Substitutions in an antibody Fv modelled against an acyl carrier protein

Target, an acyl carrier protein from Myxococcota: MSIADQVMQIIAEHLEKDVEELNPDALFVQDMGADSLDLSELVIAFEQTFNIRVPPEHAAQIRSPRSAIEYIEARASGAPGKTA

Starting Fv: VH: QVQLTESGPGLVAPSQSLSITCTVSGFSLTRHRVHWVRQPPGKGLEWLVVILSNGETVYNSALKSRLSISKDNSKSQVFLKMNSLQTDDTAMYYCARLGRVMYWGQGTTLTVSS VL: DIELTQSPATLSVTPGDSVSLSCRASQSVYKNLHWYQQKSHESPRLLIKYASTLDSGIPSRFSGSGSGTDFTLSINSVETEDFGMYFCQQSLSEPYTFGGGTKLEIK

Predicted structure:
């Protein structure tokens, strides 16, 4: 399962949407109705799944499913997660 | 079936402390955050605090000096404590899961009276 | 804190009337605004989430509209079970805040 697939599944689960219906370019807040606590919970799930640390100042980089994937892919080297 | 149930002391004297337990079922506290909200009689709702899935907390700043929240993930329980109670802390206290789908407990009444 | 101002404070209507309730936010909450009904001695009941999405099991006579700072709850043809209090709530940022409510009462 790719990092992208895992990120999309986590987002779908936390925002209670079907993964097949997620638009990777949709903005979490403006388009998907996420609030600051939804974003915090997503980051917690990403940190746990991919064994990474997301500093608070990086939270602004995670605005859409695509930007989340890009962020995690850039930082996953050396992480014990699974890749396709 | 998601369910939240509050339990508390009912009646407390002024200057004492409140301790209320929220017992949840149908979901894990390690994956979902829990909020506390209160409603004084005949008045509106006031948000108090949230505890996140990882245990981090965010308090309403107006009440932060008197509030404490904690949880026991294995017992599916969330604990709210409030110190220095006054009569205007009399309210219905609710715990709730306020995500994309919203679940409210039935609430528990706290009366602060001599 | 994001303040929510509801108007009017009270609406007195006859069953069958259609009504609109207003909620204004002190700053944009995008679509992070929810509407609740509360009857005497009951817990709040979610009606509309995210400005316009009807919650499961809520009658279609209820609808919500708006975004940003100005929001409306509409009830088409009020029924006797609709009388009670209505609150808006924002979930964009902490602390979550609630409006003071609109009382819908029988004329």
């Amino acid at each position: 399962m790719s990092i992208a697939d895992q990120v999309m599944q986590i987002i779908a689960e936390h925002l209670e949407k079907d993964v097949e219906e997620l638009n990777p370019d949709a903005l979490f807040v403006q388009d998907m109705g996420a609030d600051s606590l939804d974003l915090s919970e997503l980051v917690i799930a990403f940190e746990q799944t991919f064994n990474i640390r997301v500093p608070p100042e990086h939270a602004a980089q995670i605005r859409s499913p695509r930007s989340a994937i890009e962020y995690i892919e850039a930082r996953a080297s050396g992480a014990p997660g699974k890749t396709a | 079936q998601v369910q939240l149930t509050e339990s508390g002391p009912g009646l407390v004297a002024p200057s004492q402390s409140l301790s209320i337990t929220c017992t949840v079922s149908g979901f894990s506290l390690t994956r979902h955050r829990v909020h506390w909200v209160r409603q004084p009689p005949g008045k509106g709702l006031e948000w108090l605090v949230v505890i996140l899935s990882n245990g981090e907390t965010v308090y309403n700043s107006a009440l932060k000096s008197r509030l404490s929240i904690s949880k026991d993930n294995s017992k599916s329980q969330v604990f709210l404590k409030m110190n220095s109670l006054q009569t205007d802390d009399t309210a219905m206290y609710y715990c709730a899961r306020l995500g994309r789908v919203m679940y409210w407990g039935q609430g528990t009444t706290l009366t602060v009276s001599s | 804190d994001i303040e929510l101002t509801q108007s009017p404070a009270t609406l007195s209507v006859t069953p069958g009337d259609s009504v609109s309730l207003s909620c204004r936010a002190s700053q944009s909450v995008y679509k992070n605004l929810h509407w609740y009904q509360q009857k005497s001695h009951e817990s709040p009941r979610l009606l509309i989430k995210y400005a316009s999405t009807l919650d499961s099991g809520i009658p279609s006579r209820f609808s919500g509209s708006g975004s940003g700072t100005d929001f409306t709850l509409s009830i088409n043809s009020v029924e006797t079970e609709d009388f009670g209090m209505y609150f808006c709530q924002q979930s964009l940022s902490e602390p979550y805040t609630f409006g003071g409510g609109t009382k819908l009462e029988i004329k």

The target site is acidic, with hydrophobic patches. Its helices contribute Glu13, His14, Leu15, Ser36, Leu37, Asp38, Ser40, Glu41, Ile44 and Gln48, and its loops Glu16, Val29, Gln30, Gly33, Ala34 and Asp35. Binder residues are marked VH or VL and numbered sequentially along each chain. All structures and binding outcomes here are computed, and none has been measured. Each variant is compared with the parent sequence, the best design so far.

1. VH Ser53Val/VL Tyr96Trp is predicted to impair binding. In CDR-H2, VH Ser53 hydrogen-bonds to target Glu41 through both backbone and side chain, whereas valine keeps only the backbone bond. In CDR-L3, tryptophan still lies against target Leu37 but gives up the tyrosine's hydrogen bond to target Asp35. Each substitution removes a hydroxyl facing an acid, so either could be responsible.

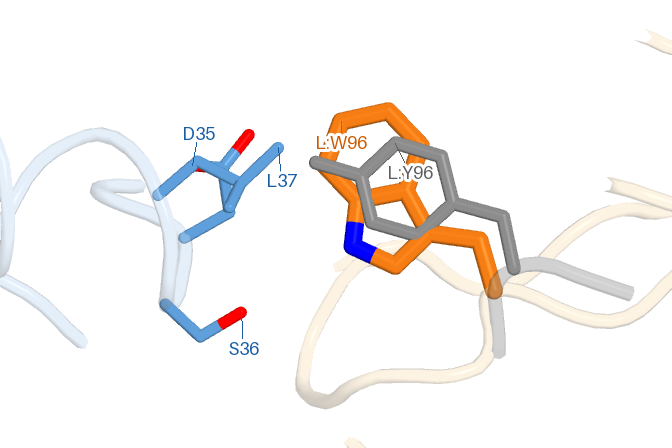
VL Tyr96Trp near target Asp35, Ser36 and Leu37, with the old side chain gray, the new one orange and target residues blue. Throughout, dashed lines are the polar contacts of just the one model drawn; the description keeps to bonds found in a majority of the models.

2. VH Arg33Ile/Val101Ser ranks lower. VH Arg33, in CDR-H1, forms salt bridges with target Asp35 and Asp38 while resting against Leu37 and Glu41. Isoleucine preserves the packing but cannot pair with the acids, a likely cost. In CDR-H3, serine also loses the valine's contact with target Glu16.

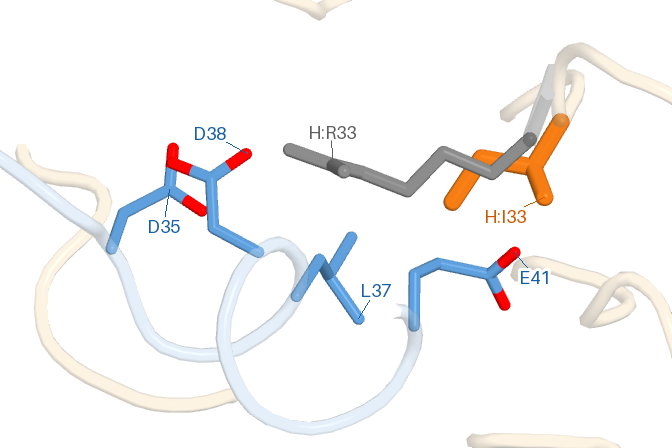
VH Arg33Ile with target Asp35, Leu37, Asp38 and Glu41.

3. VL Leu92Ser/Tyr96Leu is predicted to improve binding. VL Leu92 only grazes the target, whereas Ser92 makes a main-chain hydrogen bond with target Ser36. VL Leu96 loses the tyrosine's contacts with target Asp35 and Leu37, so these appear dispensable here. An unfavorable approach between VH Arg100 and target Lys17 also disappears. Both CDR-L3 substitutions enter the parent sequence.

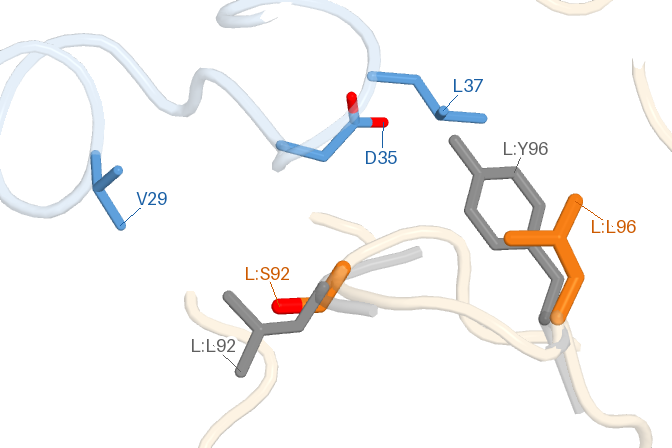
VL Leu92Ser/Tyr96Leu beside target Val29, Asp35 and Leu37.

4. With VH Arg33Trp/Arg100Lys, the predicted effect is strongly negative. In the parent sequence both arginines pair with target Asp38, and VH Arg100 also reaches target Leu15, Glu16 and the Gly33 backbone. The variant cannot be placed reliably on the target, so its contacts are unknown. Losing both guanidinium groups from this acidic patch is a plausible cause.

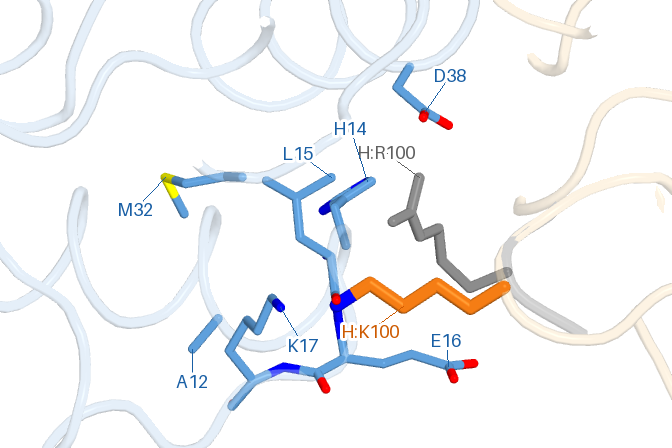
VH Arg100Lys, with the variant laid onto the earlier design's pose, near target Leu15, Glu16, Lys17 and Asp38.

5. VH Ser53Val/VL Leu96Trp is predicted to bind more weakly. Unlike leucine, VL Trp96 engages the target, covering Asp35 and Leu37 and hydrogen-bonding to Ser36. However, valine again removes the side-chain bond to target Glu41, and VH Leu52 loses touch with target Ile44. The added light-chain contacts may not compensate for the losses in CDR-H2.

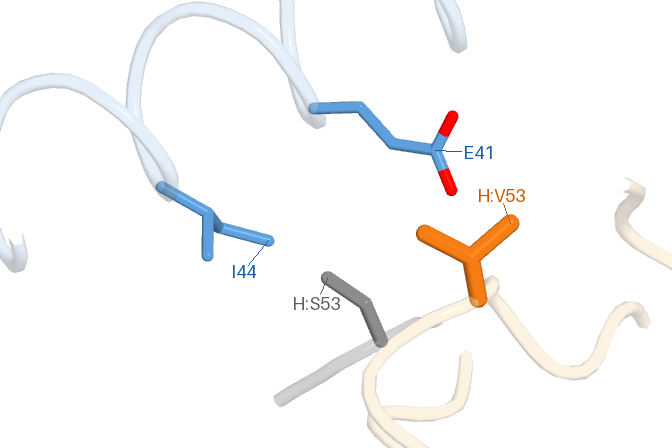
VH Ser53Val next to target Glu41 and Ile44.

6. VH Ser53Asn/VL Ser92Tyr ranks far lower. VL Tyr92 retains the main-chain bond to target Ser36 and adds packing on Val29. VH Asn53, although polar, makes no lasting contact, and neighboring VH Leu52 comes away from target Glu41 and Ile44. This suggests that polarity alone cannot stand in for the small serine.

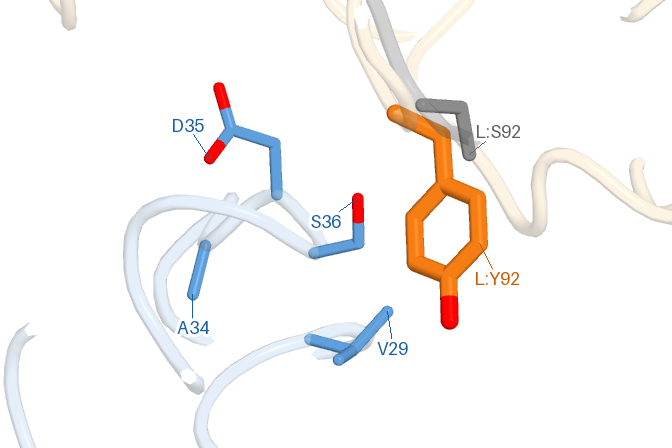
VL Ser92Tyr among target Val29, Ala34, Asp35 and Ser36.

7. For VH Arg100Gln/VL Asn32His, the predicted effect is positive. Glutamine keeps the arginine's contacts with target Leu15, Glu16 and Gly33 and replaces the Asp38 salt bridge with a hydrogen bond, so charge seems unnecessary here. In CDR-L1, where asparagine hardly reaches the target, histidine bonds to the backbone of target Gly33 and Ala34 and packs against Asp35. A closer fit to this loop may explain the gain. Both substitutions are carried forward.

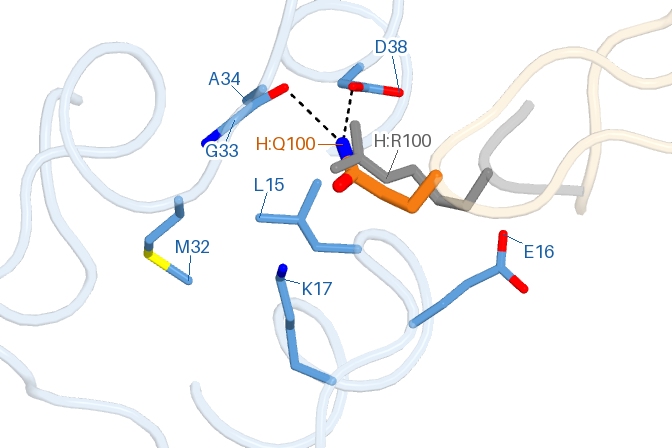
VH Arg100Gln with target Leu15, Glu16, Gly33 and Asp38.

8. VH Ser53Val/VL Leu96Trp, on the updated parent sequence, is predicted to impair binding severely. Tryptophan again contacts target Asp35, Ser36 and Leu37, while valine lacks the hydroxyl for Glu41. VH Leu52 leaves target Ile44, and VH Arg33 no longer packs against target Asp38. The contacts do not clearly explain why the penalty is larger this time.

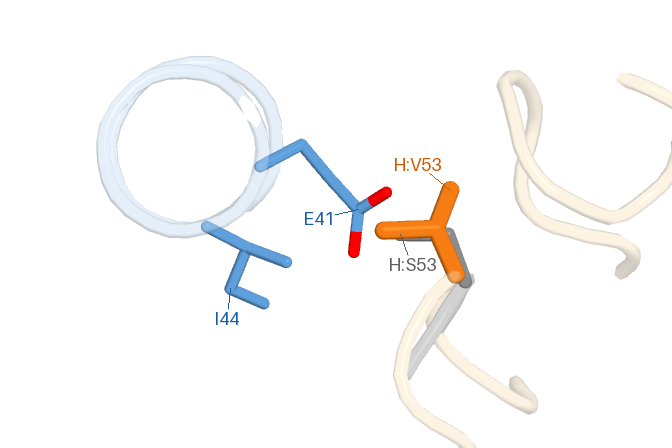
VH Ser53Val beside target Glu41 and Ile44.

9. VH Arg33Asn/Gln100Tyr ranks much lower. No dependable model of the complex emerges. Asparagine is neutral and shorter than the arginine that bridges target Asp35 and Asp38, and tyrosine is bulkier than the glutamine bonded to target Gly33 and Asp38. Either change could disrupt this polar network.

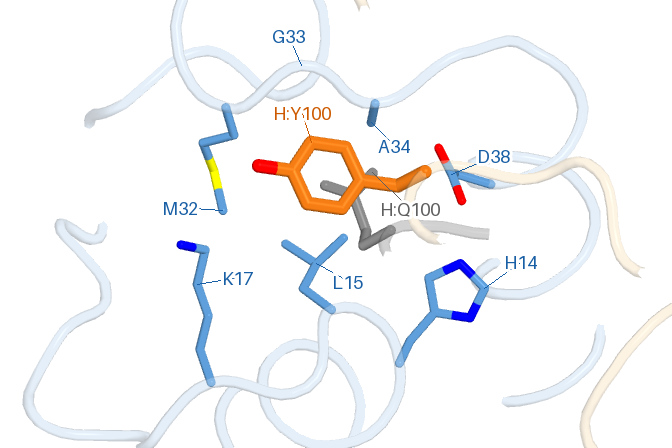
VH Gln100Tyr near target Leu15, Gly33, Ala34 and Asp38.

10. VL Tyr50Arg/Ser92Leu is predicted to bind more tightly. In CDR-L2, arginine packs against target Gly33 as tyrosine does. It forms no salt bridge, though its charge may suit the acidic surface. VL Ser92 by now only brushes target Ser36, and the restored leucine bonds to it through the main chain, so that bond does not require serine. VL His32 gains a bond to the target Val29 backbone, while VH Arg97 and Val101 lose target Glu16. The variant becomes the parent sequence.

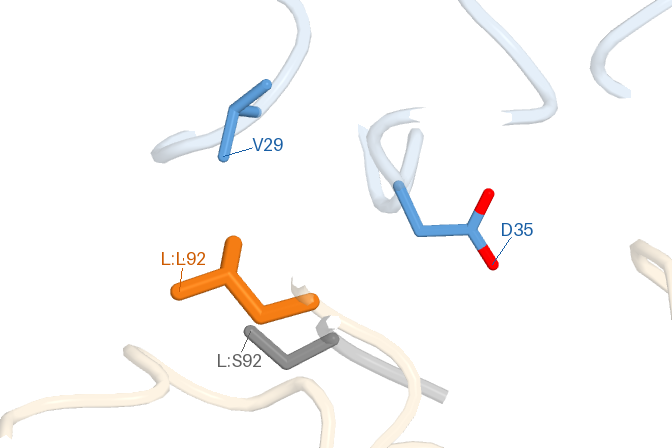
VL Ser92Leu near target Val29 and Asp35.

11. VH Val50Leu/Ser53Ala is predicted to weaken binding greatly. Leucine rests on target Leu37 just as valine does, but alanine loses the serine's hydrogen bonds to target Glu41. VL Ser91 also loses its bond to target Asp35. New bonds from VH Arg33 to target Glu41 do not rescue the variant, suggesting that VH position 53 needs the hydroxyl as well as small size.

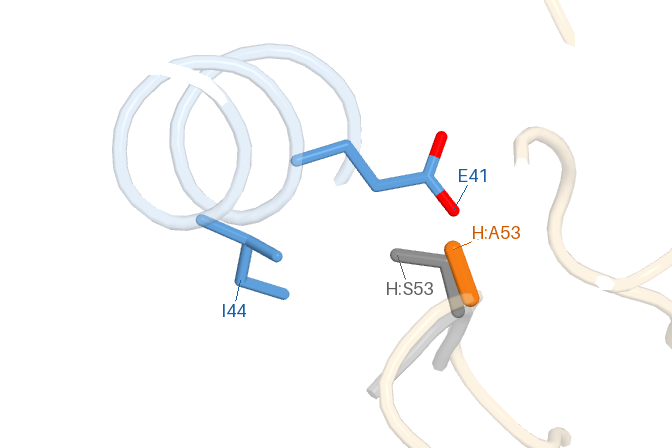
VH Ser53Ala with target Glu41 and Ile44.

12. VH Leu52Tyr/Val101Arg ranks higher. Tyrosine extends the leucine's packing on target Glu41 and Ile44 to Leu37 and Ser40, its ring covering more of the helix face. VH Arg101 forms a salt bridge with target Glu16, which valine scarcely reaches. Both changes plausibly help, despite lost contacts from VH Val50 to target Leu37 and from VL Glu94 to target Ser36. Both are retained.

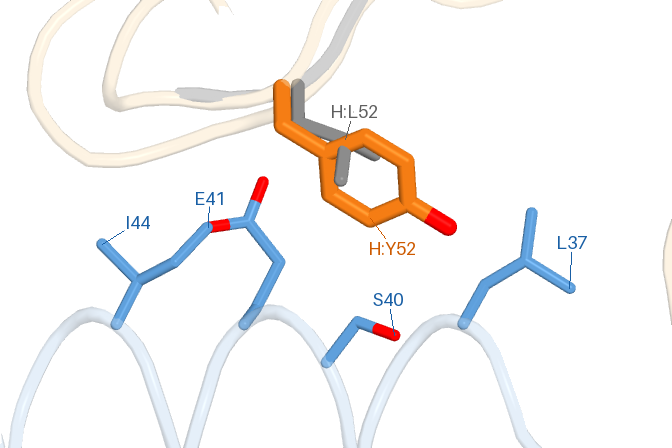
VH Leu52Tyr against target Leu37, Ser40, Glu41 and Ile44.

13. The predicted effect of VH Arg31His/Ser53Asp is large and negative. In CDR-H1, histidine trades the arginine's salt bridge with target Glu13 for hydrogen bonds to Glu13 and His14. Aspartate puts a negative charge beside target Glu41, where serine donates hydrogen bonds, and repulsion is a likely contributor. VL Tyr30 also comes off target Val29 and Gln30.

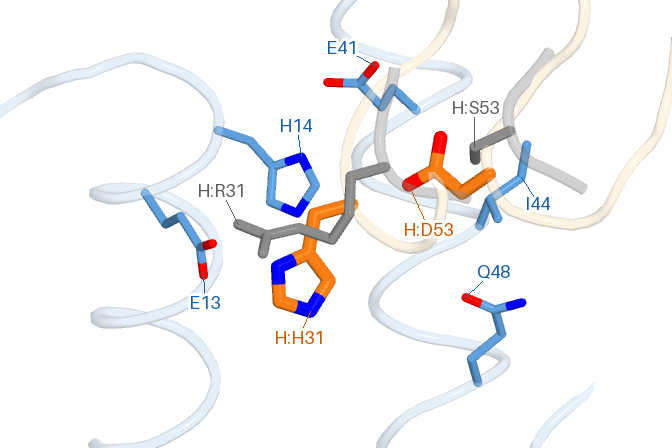
VH Arg31His/Ser53Asp with target Glu13, His14, Glu41 and Ile44.

14. VH Ser53Tyr/VL Ser93Tyr is predicted to bind far more weakly. VH Ser53 normally sits close against target Glu41, while VL Ser93 only skims target Ser36 and Leu37. The large rings might crowd either location, but the variant's placement is too uncertain to tell.

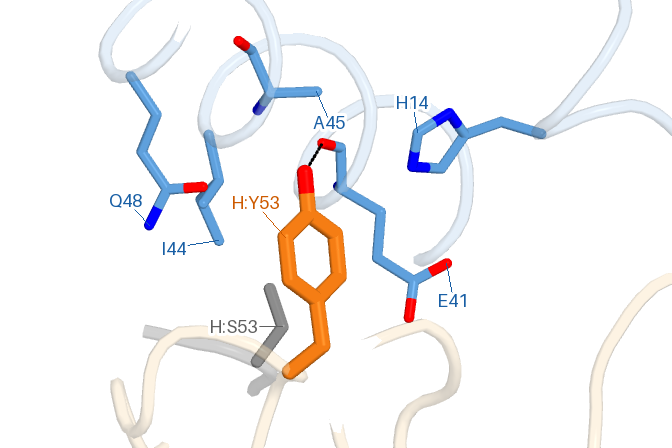
VH Ser53Tyr near target His14, Glu41, Ile44 and Ala45.

15. VH Tyr52Glu/Asn54Tyr ranks far below the parent sequence. Glutamate hydrogen-bonds to target Ser40, but abandons Ile44 and brings like charge close to Glu41. VH Tyr54 broadens the asparagine's contact with target Ile44 to include Glu41 and Gln48. That extra packing probably cannot offset replacing an aromatic ring with an acid on an already acidic helix.

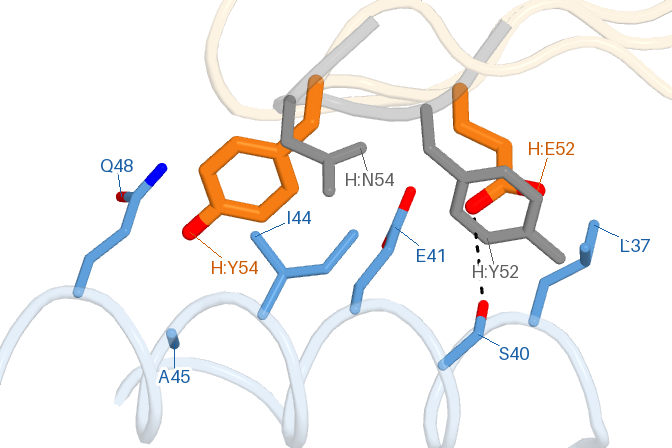
VH Tyr52Glu/Asn54Tyr along target Leu37, Ser40, Glu41, Ile44 and Gln48.

16. VH Ser53Phe/VL Arg50Tyr is predicted to impair binding sharply. Phenylalanine spreads over target His14, Glu41, Ile44 and Ala45 and keeps the backbone bond to Glu41, but has no hydroxyl. VL Tyr50 stays on target Gly33 and adds a bond to its backbone, while giving up the positive charge. VL Ser91 and Leu96 lose target Asp35 and Leu37, respectively. Broader packing does not appear to make up for these losses.

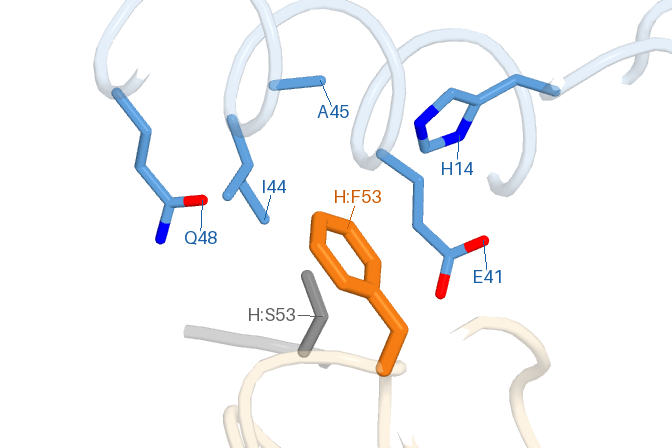
VH Ser53Phe among target His14, Glu41, Ile44 and Ala45.

17. With VH Arg33Tyr/Tyr52Ser, the design ranks much lower. The Fv shifts on the target, leaving VH Tyr33 on target Ser40 and Ile44 without the arginine's salt bridges to Asp35 and Asp38. VH Ser52 makes no stable contact, and VH Ser53 loses target Glu41. The replaced residues probably help fix the binding orientation.

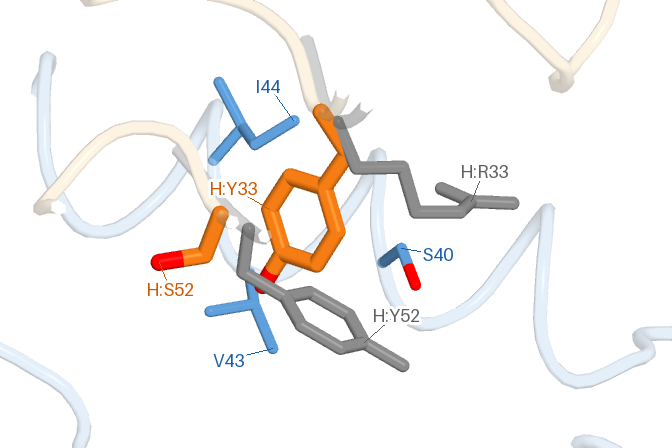
VH Arg33Tyr/Tyr52Ser, with the old binder laid onto the new pose, near target Ser40, Val43 and Ile44.

18. VH Ser53Leu/VL Leu96Asn has a strongly negative predicted effect. VH Leu53 packs against target Glu41 and Ile44 without the serine's hydrogen bonds. VL Asn96 largely loses the leucine's hydrophobic contact with target Leu37, which VH Tyr52 also leaves. Both changes seem poorly matched, with a nonpolar group facing an acid and a polar group facing leucine.

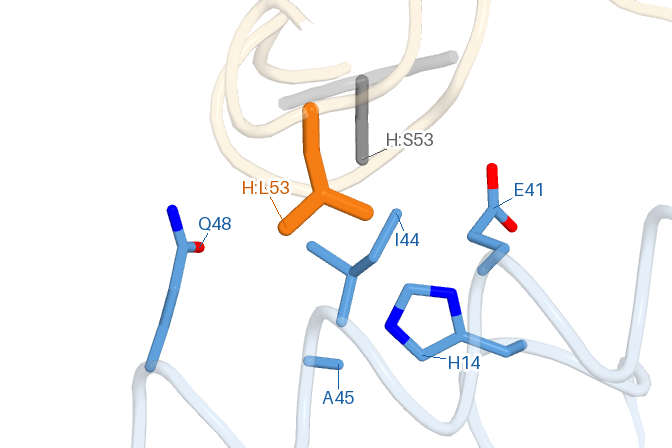
VH Ser53Leu near target His14, Glu41, Ile44 and Ala45.

The best design is variant 12, which ranks far above the starting Fv and has a confidently predicted interface. It carries VH Leu52Tyr/Arg100Gln/Val101Arg and VL Asn32His/Tyr50Arg/Tyr96Leu, with VL Leu92 back to its starting identity.

Final Fv: VH: QVQLTESGPGLVAPSQSLSITCTVSGFSLTRHRVHWVRQPPGKGLEWLVVIYSNGETVYNSALKSRLSISKDNSKSQVFLKMNSLQTDDTAMYYCARLGQRMYWGQGTTLTVSS VL: DIELTQSPATLSVTPGDSVSLSCRASQSVYKHLHWYQQKSHESPRLLIKRASTLDSGIPSRFSGSGSGTDFTLSINSVETEDFGMYFCQQSLSEPLTFGGGTKLEIK

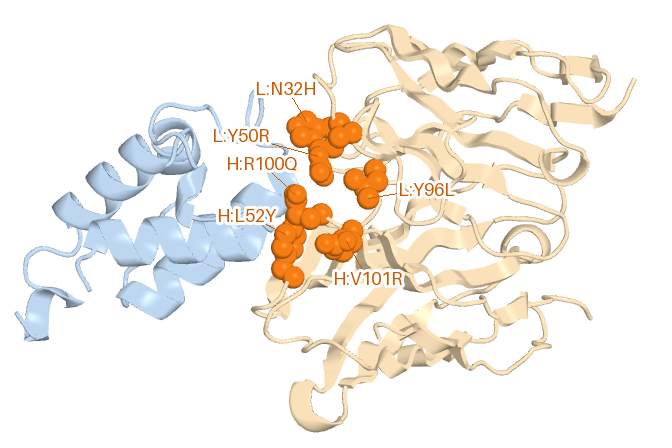
The whole final complex, with the target pale blue, the binder pale orange and side chains that differ from the start as orange spheres.

The predictions favor a binder that meets this target's acids with positive charges and hydrogen-bond donors while covering Leu37 and Ile44. Because substitutions come in pairs, individual preferences remain inferences. The most consistent are arginine at VH 33, bridging target Asp35 and Asp38, and serine at VH 53, bonding to target Glu41. Every variant that replaces either ranks lower.

Around these, the models favor an aromatic ring at VH 52 along the target helix, and arginines at VH 31 and 101 for target Glu13 and Glu16. Neutral glutamine suffices at VH 100 for target Gly33 and Asp38. On the light chain, VL His32 bonds to the backbone of the target loop, Arg50 rests on target Gly33, Ser91 bonds to target Asp35, the Leu92 main chain holds target Ser36, and Leu96 lies against target Leu37. The predictions argue against acidic side chains near target Glu41, against losing the charge at VH 33, and against trading the VH Ser53 hydroxyl for extra packing.